The target was a ferredoxin from Bacteroidota, a member of a family of small iron-sulfur proteins that carry electrons. The binding site combined helical surface with neighboring loops, and the binder was a 120-residue nanobody (VHH).

Target sequence: MVIVTLQREKCIGCNYCAEFAPEYFRMSKKDGKSVLLKTLDKKGFYTMKTPNHEAFEPCEKAAKACPVKIISVKEI

Starting nanobody: QVQLQESGGGLVQAGGSLRLSCAASGSISSIYSTGWYRQAPGKQRELLASIFSDGFTLYADSVKDRFTISRDNAKNTVYLQINSLKPEDTAVYYCNSRTLLGYYSSAKYWGQGTQVTVSS

The two are predicted to dock like this:
């Protein structure tokens, strides 16, 4: 199980998350901030849970590349 | 403002190696990352590797065994060593630097590109 969280309110629009993990992140055309796909938006805070372990490496790269450290990735 | 100039491209036989250079000038102290991208004709531009101000590096899976990103701070230059080149590596290679302006915004700067052509 891979769990990814995004706290988008502090996103500065650098695009790395969408570049390293394009299947899981997009940049919003409305405000230029990161959107975590396949999730429910709760007050700008997103969580994705997936059994697909292939999500771990690209999402971890996105988290490491984020200059404001608003992405977390766990594998359980 | 940041200006980037790529160099080191050219024609090389399959199996060969090149070292690409990305020389940075201008307001370089605000750069938090520099990355290398490539774009072949008719294809989307793809990120290959990034190096961060703390020295951390990330690679795309497609190239992580053959490409190495590094930085010479004295020359303000980021390098991409590309080994075991294949005809499918033929593309224009671009460097891109990203700056932070406090915690509120970032800017991206691109070089003009350098052509790499790999013959079989």
């Amino acid at each position: 199980m891979v769990i990814v969280t995004l706290q988008r309110e502090k996103c500065i629009g650098c695009n790395y998350c969408a570049e390293f993990a394009p299947e899981y992140f997009r940049m919003s055309k409305k405000d230029g901030k990161s959107v975590l796909l396949k999730t429910l938006d709760k007050k700008g805070f997103y969580t994705m849970k997936t059994p697909n372990h292939e999500a771990f490496e690209p999402c971890e790269k996105a988290a490491k590349a984020c200059p404001v450290k608003i992405i977390s990735v766990k594998e359980i | 403002q940041v200006q980037l100039q790529e160099s080191g491209g050219g024609l090389v036989q399959a199996g060969g190696s090149l070292r690409l250079s990305c020389a940075a000038s201008g307001s370089i102290s605000s750069i938090y990352s520099t990355g290398w991208y490539r774009q072949a004709p008719g294809k989307q531009r793809e990120l290959l590797a990034s190096i961060f101000s703390d020295g951390f590096t990330l690679y795309a899976d497609s190239v992580k065994d053959r490409f190495t990103i590094s930085r010479d701070n004295a020359k303000n230059t980021v390098y991409l060593q590309i080994n075991s080149l294949k005809p499918e590596d033929t593309a224009v290679y671009y460097c891109n630097s990203r700056t932070l302006l406090g915690y509120y915004s970032s800017a991206k700067y691109w070089g003009q590109g350098t052509q790499v052509t790999v013959s079989s």

Residues are numbered sequentially along each chain, not by an antibody scheme. All structures and binding effects described here were computed, and none was measured.

On the target, Y16, E19, F20, E57, K61, K64 and A65 formed the helical part of the site, while I12, G13, C14, N15, C66, P67 and V68 lay in loops. In the starting model, target Y16 formed hydrogen bonds with the nanobody's S33 and S50 and lay against its L47, F52 and R98. Binder Y37 and R98 engaged target E19, binder L58 covered target F20, K61 and A65, and binder Y32 and L100 rested on target P67. Each step altered the baseline, meaning the best design up to that point, and was judged against it. All substitutions were in the nanobody.

The first step, Y32K/Y103R/S106G, was predicted to be deleterious. In CDR1, Y32 had rested against target P67, while Y103 and S106 in CDR3 had only grazed the loop around target I12. The variant could not be placed reliably on the target. Losing an aromatic ring against proline may have mattered, but the three substitutions could not be separated, and the starting design remained the baseline.

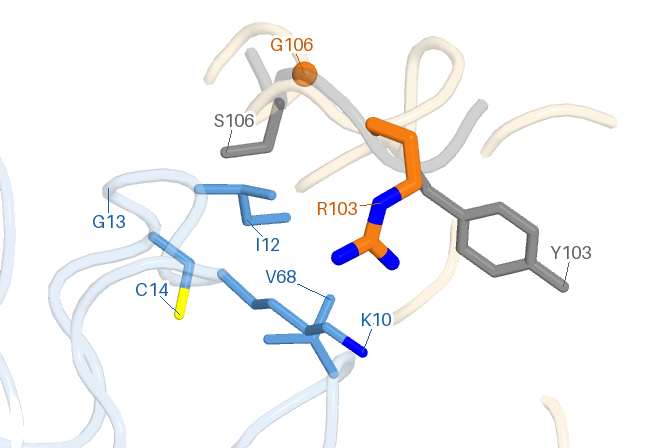
Y103R and S106G laid onto the earlier pose near target I12, G13 and C14, with old side chains in gray, new ones in orange and target residues in blue. Only one of the repeated predictions is pictured each time, with dashes for its possible hydrogen bonds; the text counts only contacts that most of the models share.

Y104W, in CDR3, left predicted binding essentially unchanged. Tryptophan made the same marginal contact with target I12 as tyrosine had, so the larger ring apparently found little more to cover. Binder K108 gained contacts with target G13 and C14, with no net benefit, and the substitution was not kept.

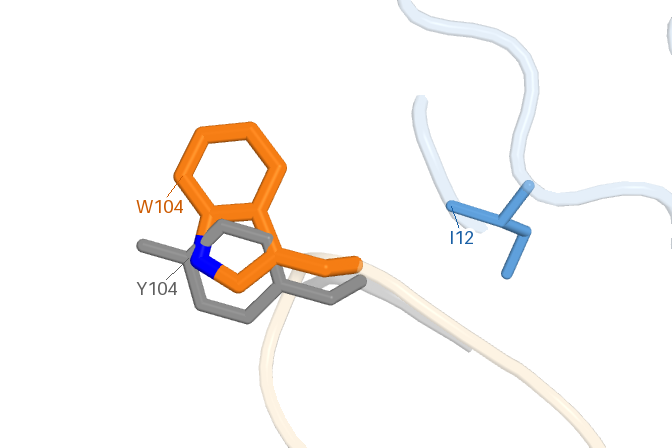
Y104W beside target I12.

With R98K, also in CDR3, predicted affinity was higher. Lysine preserved the hydrogen bond to the backbone of target C14 and the contact with Y16, and it added packing against C14, although the salt bridge to E19 disappeared. Elsewhere, binder L47 reached target E19, L58 reached target K64 and S106 reached target I12. The slimmer side chain may have let the surfaces settle closer together. This variant became the baseline.

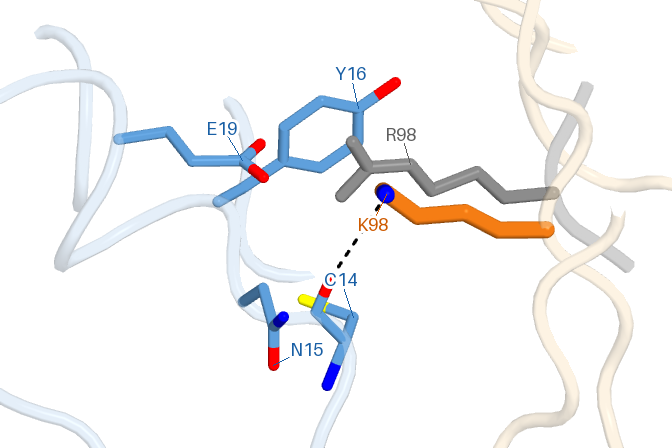
R98K among target C14, N15, Y16 and E19.

F56R outperformed that baseline in silico and was carried forward. The CDR2 phenylalanine had simply leaned on target K64, whereas arginine formed a hydrogen bond with that residue's backbone. Binder K98 also gained a salt bridge to target E19. These polar interactions seemingly outweighed the cost of bringing a positive charge near target K69.

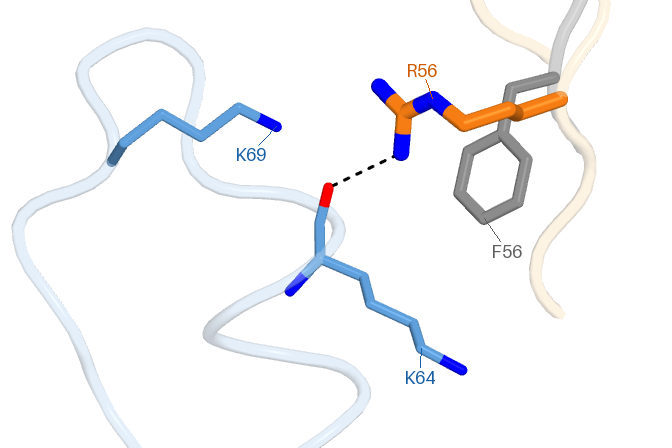
F56R with target K64 and K69.

The next step, Y104V, was predicted to be beneficial and was adopted. Valine still only brushed target I12, so its own contacts did not explain the gain. However, binder Y32 acquired a hydrogen bond to the backbone of target A65, and binder Y103 met target V68. Since tryptophan had been neutral here, removing the aromatic ring may have allowed nearby residues to seat better.

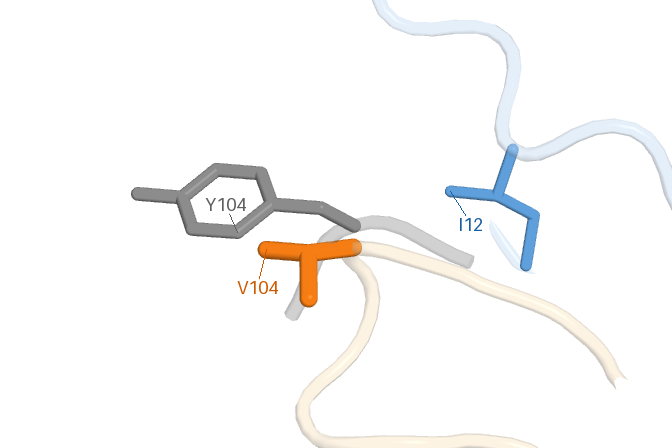
Y104V next to target I12.

Predicted binding improved again with T99V/V104L/S106L, all in CDR3. L104 now made firm contact with target I12. L106 covered target I12 and C14, as serine had, but lacked the backbone hydrogen bond to I12 that S106 had by then formed. Position 99 had no stable target contact before or after.

Binder K108 gained contact with target C14 and a hydrogen bond to N15. Meanwhile, K98 lost its hydrogen bond to target C14 and its salt bridge to E19, and L100 drew away from target P67. Better hydrophobic coverage of the I12 loop plausibly paid for these losses, though no single substitution could be credited. All three entered the baseline.

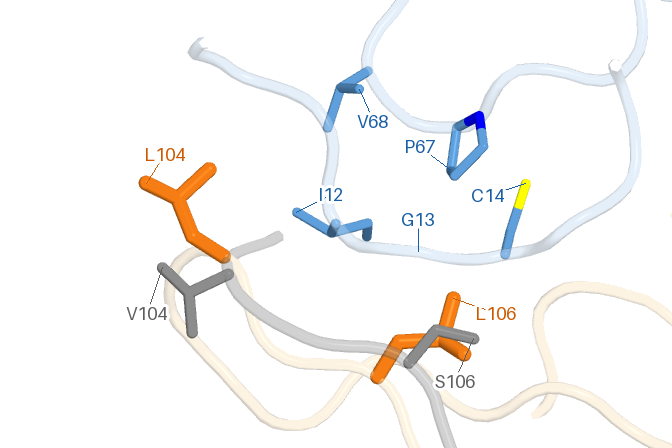
V104L and S106L with target I12, G13, C14, P67 and V68.

F52D/L58F/L100F was expected to be a much weaker binder and was discarded. In CDR2, F52 had lain against target Y16 and A65, and L58 had spanned target F20, K61, K64 and A65. L100 had been peripheral. No dependable model of the complex emerged. A carboxylate is costly to bury on a nonpolar patch, which made D52 a reasonable suspect, but crowding by either new ring was also possible.

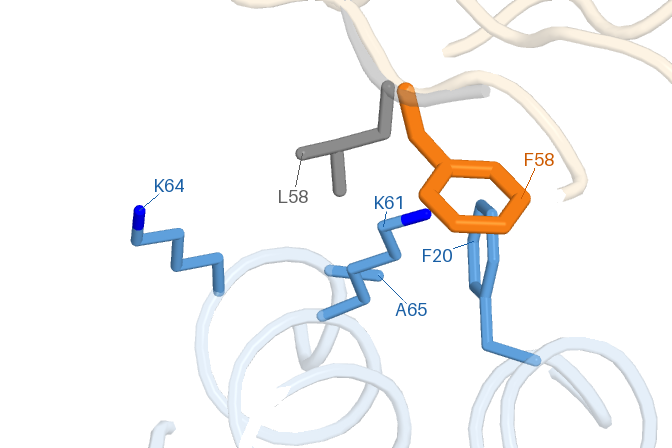
L58F laid onto the earlier pose, with target F20, K61, K64 and A65.

F52I alone was predicted to be strongly deleterious, and the baseline stood. Isoleucine held neither of phenylalanine's contacts with target Y16 and A65. Binder L58 also lost target K61, while L100 regained target P67. Hydrophobicity was therefore not enough at position 52, which appeared to need the reach and flat face of a phenyl ring.

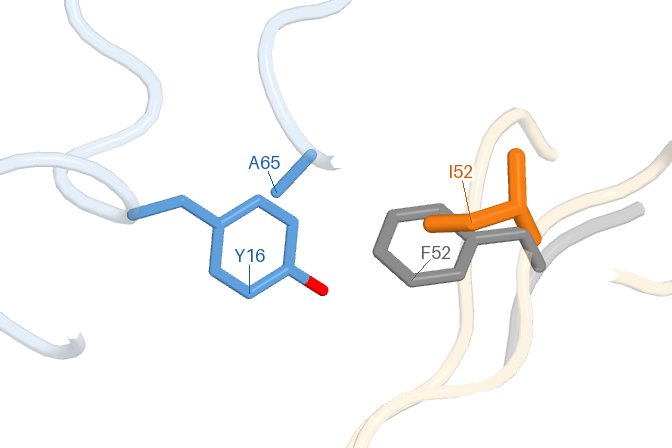
F52I with target Y16 and A65.

For S33T, in CDR1, predicted affinity was lower, so serine was retained. Threonine kept both the hydrogen bond and the packing with target Y16, and the one contact lost was between binder L58 and target K61. The added methyl group may have nudged the binder out of position, but the local contacts offered no clear explanation.

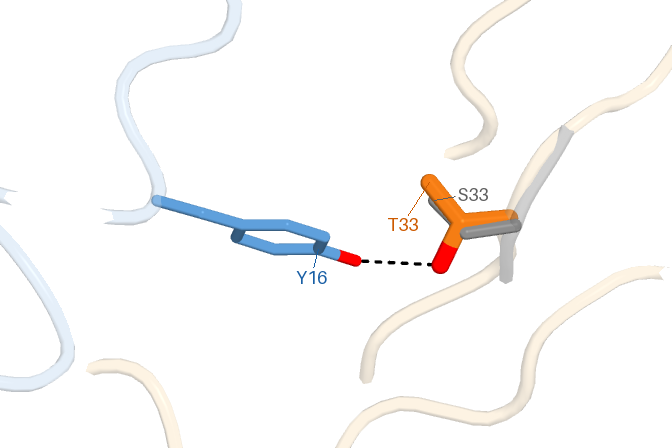
S33T beside target Y16.

Y32F/F52R/L106W underperformed severely in silico and was set aside. It removed the hydroxyl from Y32, which had formed a hydrogen bond with the backbone of target A65. It also replaced the ring against target Y16 with a charged group and enlarged the residue covering target I12 and C14. The binding mode became uncertain, and any of these changes could have contributed.

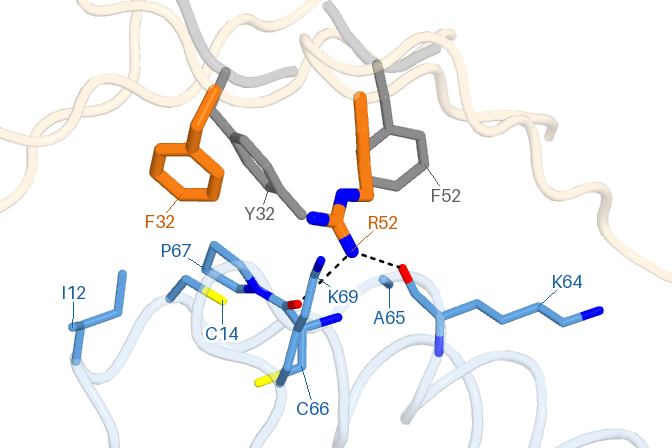
Y32F and F52R with target residues including K64, A65, C66 and P67.

G35Y greatly reduced predicted binding and was not kept. This CDR1 glycine had sat just at the edge of contact with target Y16, and with tyrosine in its place no credible complex was obtained. The absence of a side chain probably left room for the target's ring, so what looked like a gap may already have been occupied.

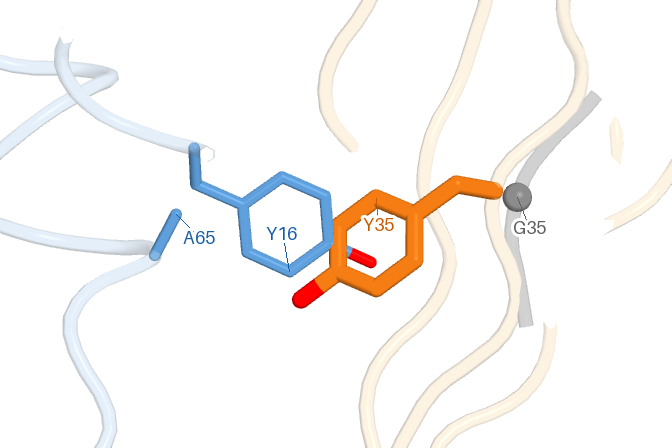
G35Y laid onto the earlier pose, with target Y16 and A65.

F52Y was expected to give a weaker binder, and phenylalanine stayed. Tyrosine maintained the contacts with target Y16 and A65, but binder S50 lost its hydrogen bond to Y16. The penalty was milder than with isoleucine, suggesting that the ring preserved the packing while its hydroxyl disturbed the neighboring polar geometry.

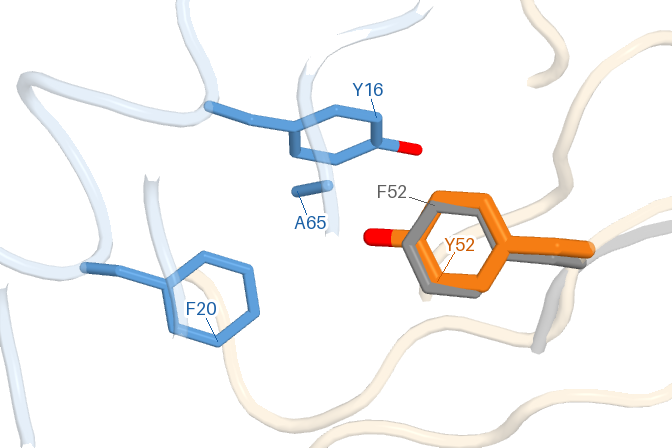
F52Y with target Y16, F20 and A65.

Predicted affinity was far lower for Y32D/F52I/L106W, which was rejected. The variant had no trustworthy bound arrangement. F52I had already been very damaging alone and could have accounted for the result. This step therefore said little about aspartate near target P67 or tryptophan against target I12 and C14.

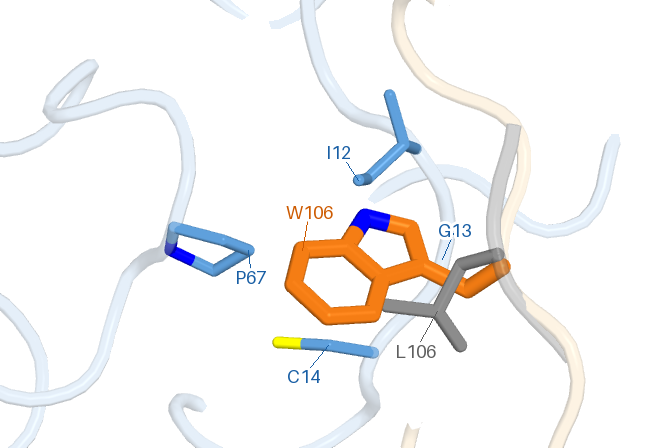
L106W laid onto the earlier pose, with target I12, G13, C14 and P67.

S50L/F52H/L58F, all in CDR2, was predicted to be highly deleterious and left the baseline in place. Leucine could not supply the hydrogen bond from S50 to target Y16, histidine offered a smaller and more polar ring than F52, and phenylalanine added bulk where L58 met target F20. The complex could not be modelled with confidence, so the individual costs remained unknown.

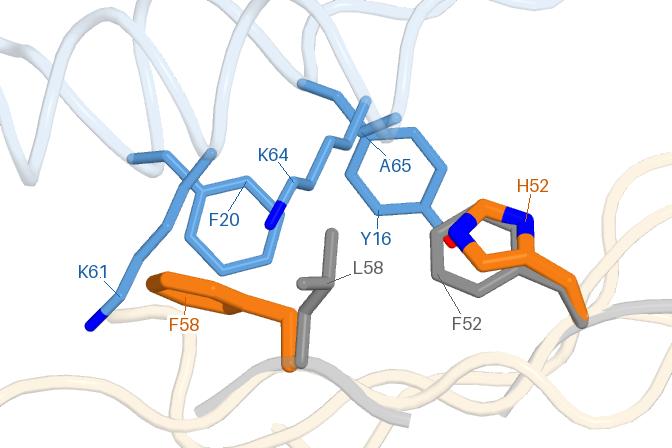
F52H and L58F laid onto the earlier pose, with target Y16, F20, K61, K64 and A65.

With S33Y, predicted binding was sharply reduced, and the substitution was dropped. Serine had fitted against target Y16 and formed a hydrogen bond with it, whereas the tyrosine variant had no well-defined placement. Both residues carry a hydroxyl, as does threonine, and the penalty grew with size. This pointed to limited space at position 33.

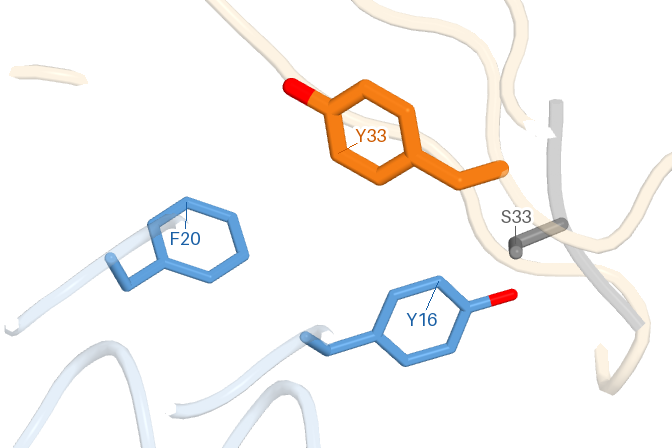
S33Y with target Y16 and F20.

L58V/Y59F/L100F fell far short of the baseline in silico and was not adopted. V58 still touched target F20 and K61 but no longer reached target K64 or A65. F59 preserved the hydrogen bond to target K61, which came from the binder's backbone and needed no tyrosine hydroxyl. F100 gained firm contact with target I12 and P67, and binder Y32 gained a hydrogen bond to the backbone of target C66. The shortened reach at position 58 was a likely cost, although it was not tested alone.

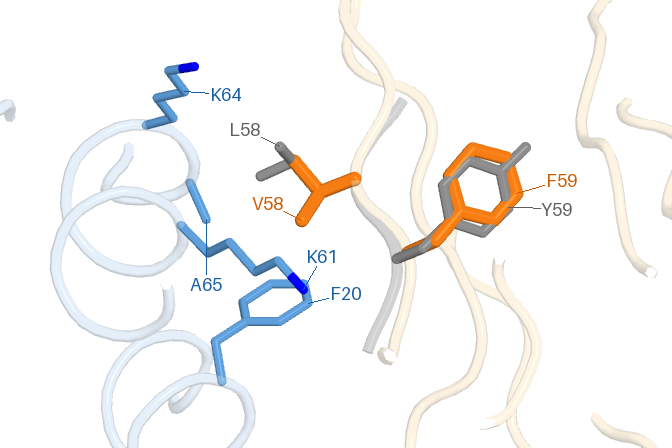
L58V and Y59F with target F20, K61, K64 and A65.

S50F was expected to bind much more weakly, so serine was kept. S50 had both touched target Y16 and formed a hydrogen bond with it, and the variant yielded no convincing complex. Phenylalanine removed the hydroxyl and probably crowded the target's ring as well.

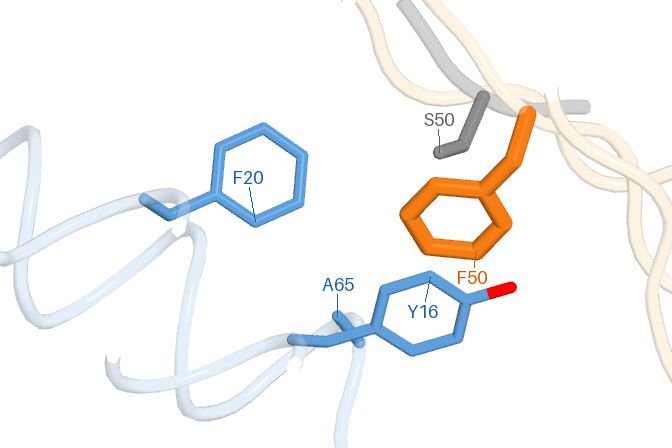
S50F with target Y16, F20 and A65.

The best design overall was the baseline established in the sixth step. It carried F56R/R98K/T99V/Y104L/S106L relative to the start, had a confidently modelled interface and was predicted to bind far better than the starting nanobody.

Final sequence: QVQLQESGGGLVQAGGSLRLSCAASGSISSIYSTGWYRQAPGKQRELLASIFSDGRTLYADSVKDRFTISRDNAKNTVYLQINSLKPEDTAVYYCNSKVLLGYLSLAKYWGQGTQVTVSS

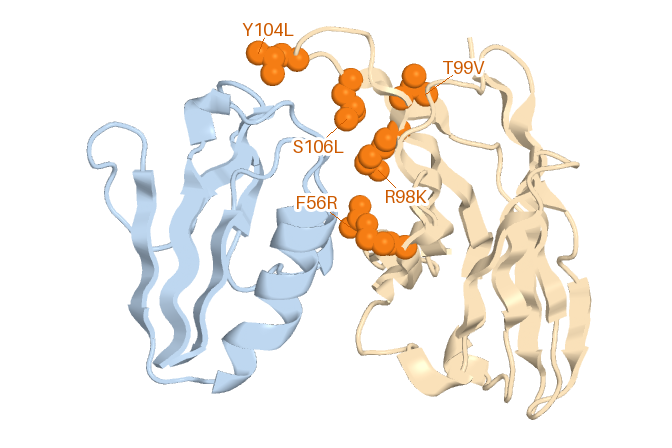
The whole final complex, with the target in pale blue, the binder in pale orange and side chains that differ from the start as orange spheres.

For this target, the predictions favored a close fit around its Y16: small hydrogen-bonding serines at binder positions 33 and 50, glycine at 35 and phenylalanine at 52. Added bulk at 33, 35 or 50 was disfavored, as was replacing F52 with either isoleucine or tyrosine. Around this core, the best model retained binder L47 and L58 against target F20, Y37 against target E19, and Y32 against target A65 and P67. Variants that altered Y32 or L58 fared poorly, though always in combination with other substitutions.

The predicted gains came at the margins of that core. The models favored arginine at binder position 56 to reach the backbone of target K64, and lysine over arginine at 98 beside target C14 and Y16. Along the target's I12 loop, they preferred an aliphatic residue to an aromatic one at 104, with leucines at 104 and 106 in the best combination and binder K108 forming hydrogen bonds to target G13 and N15.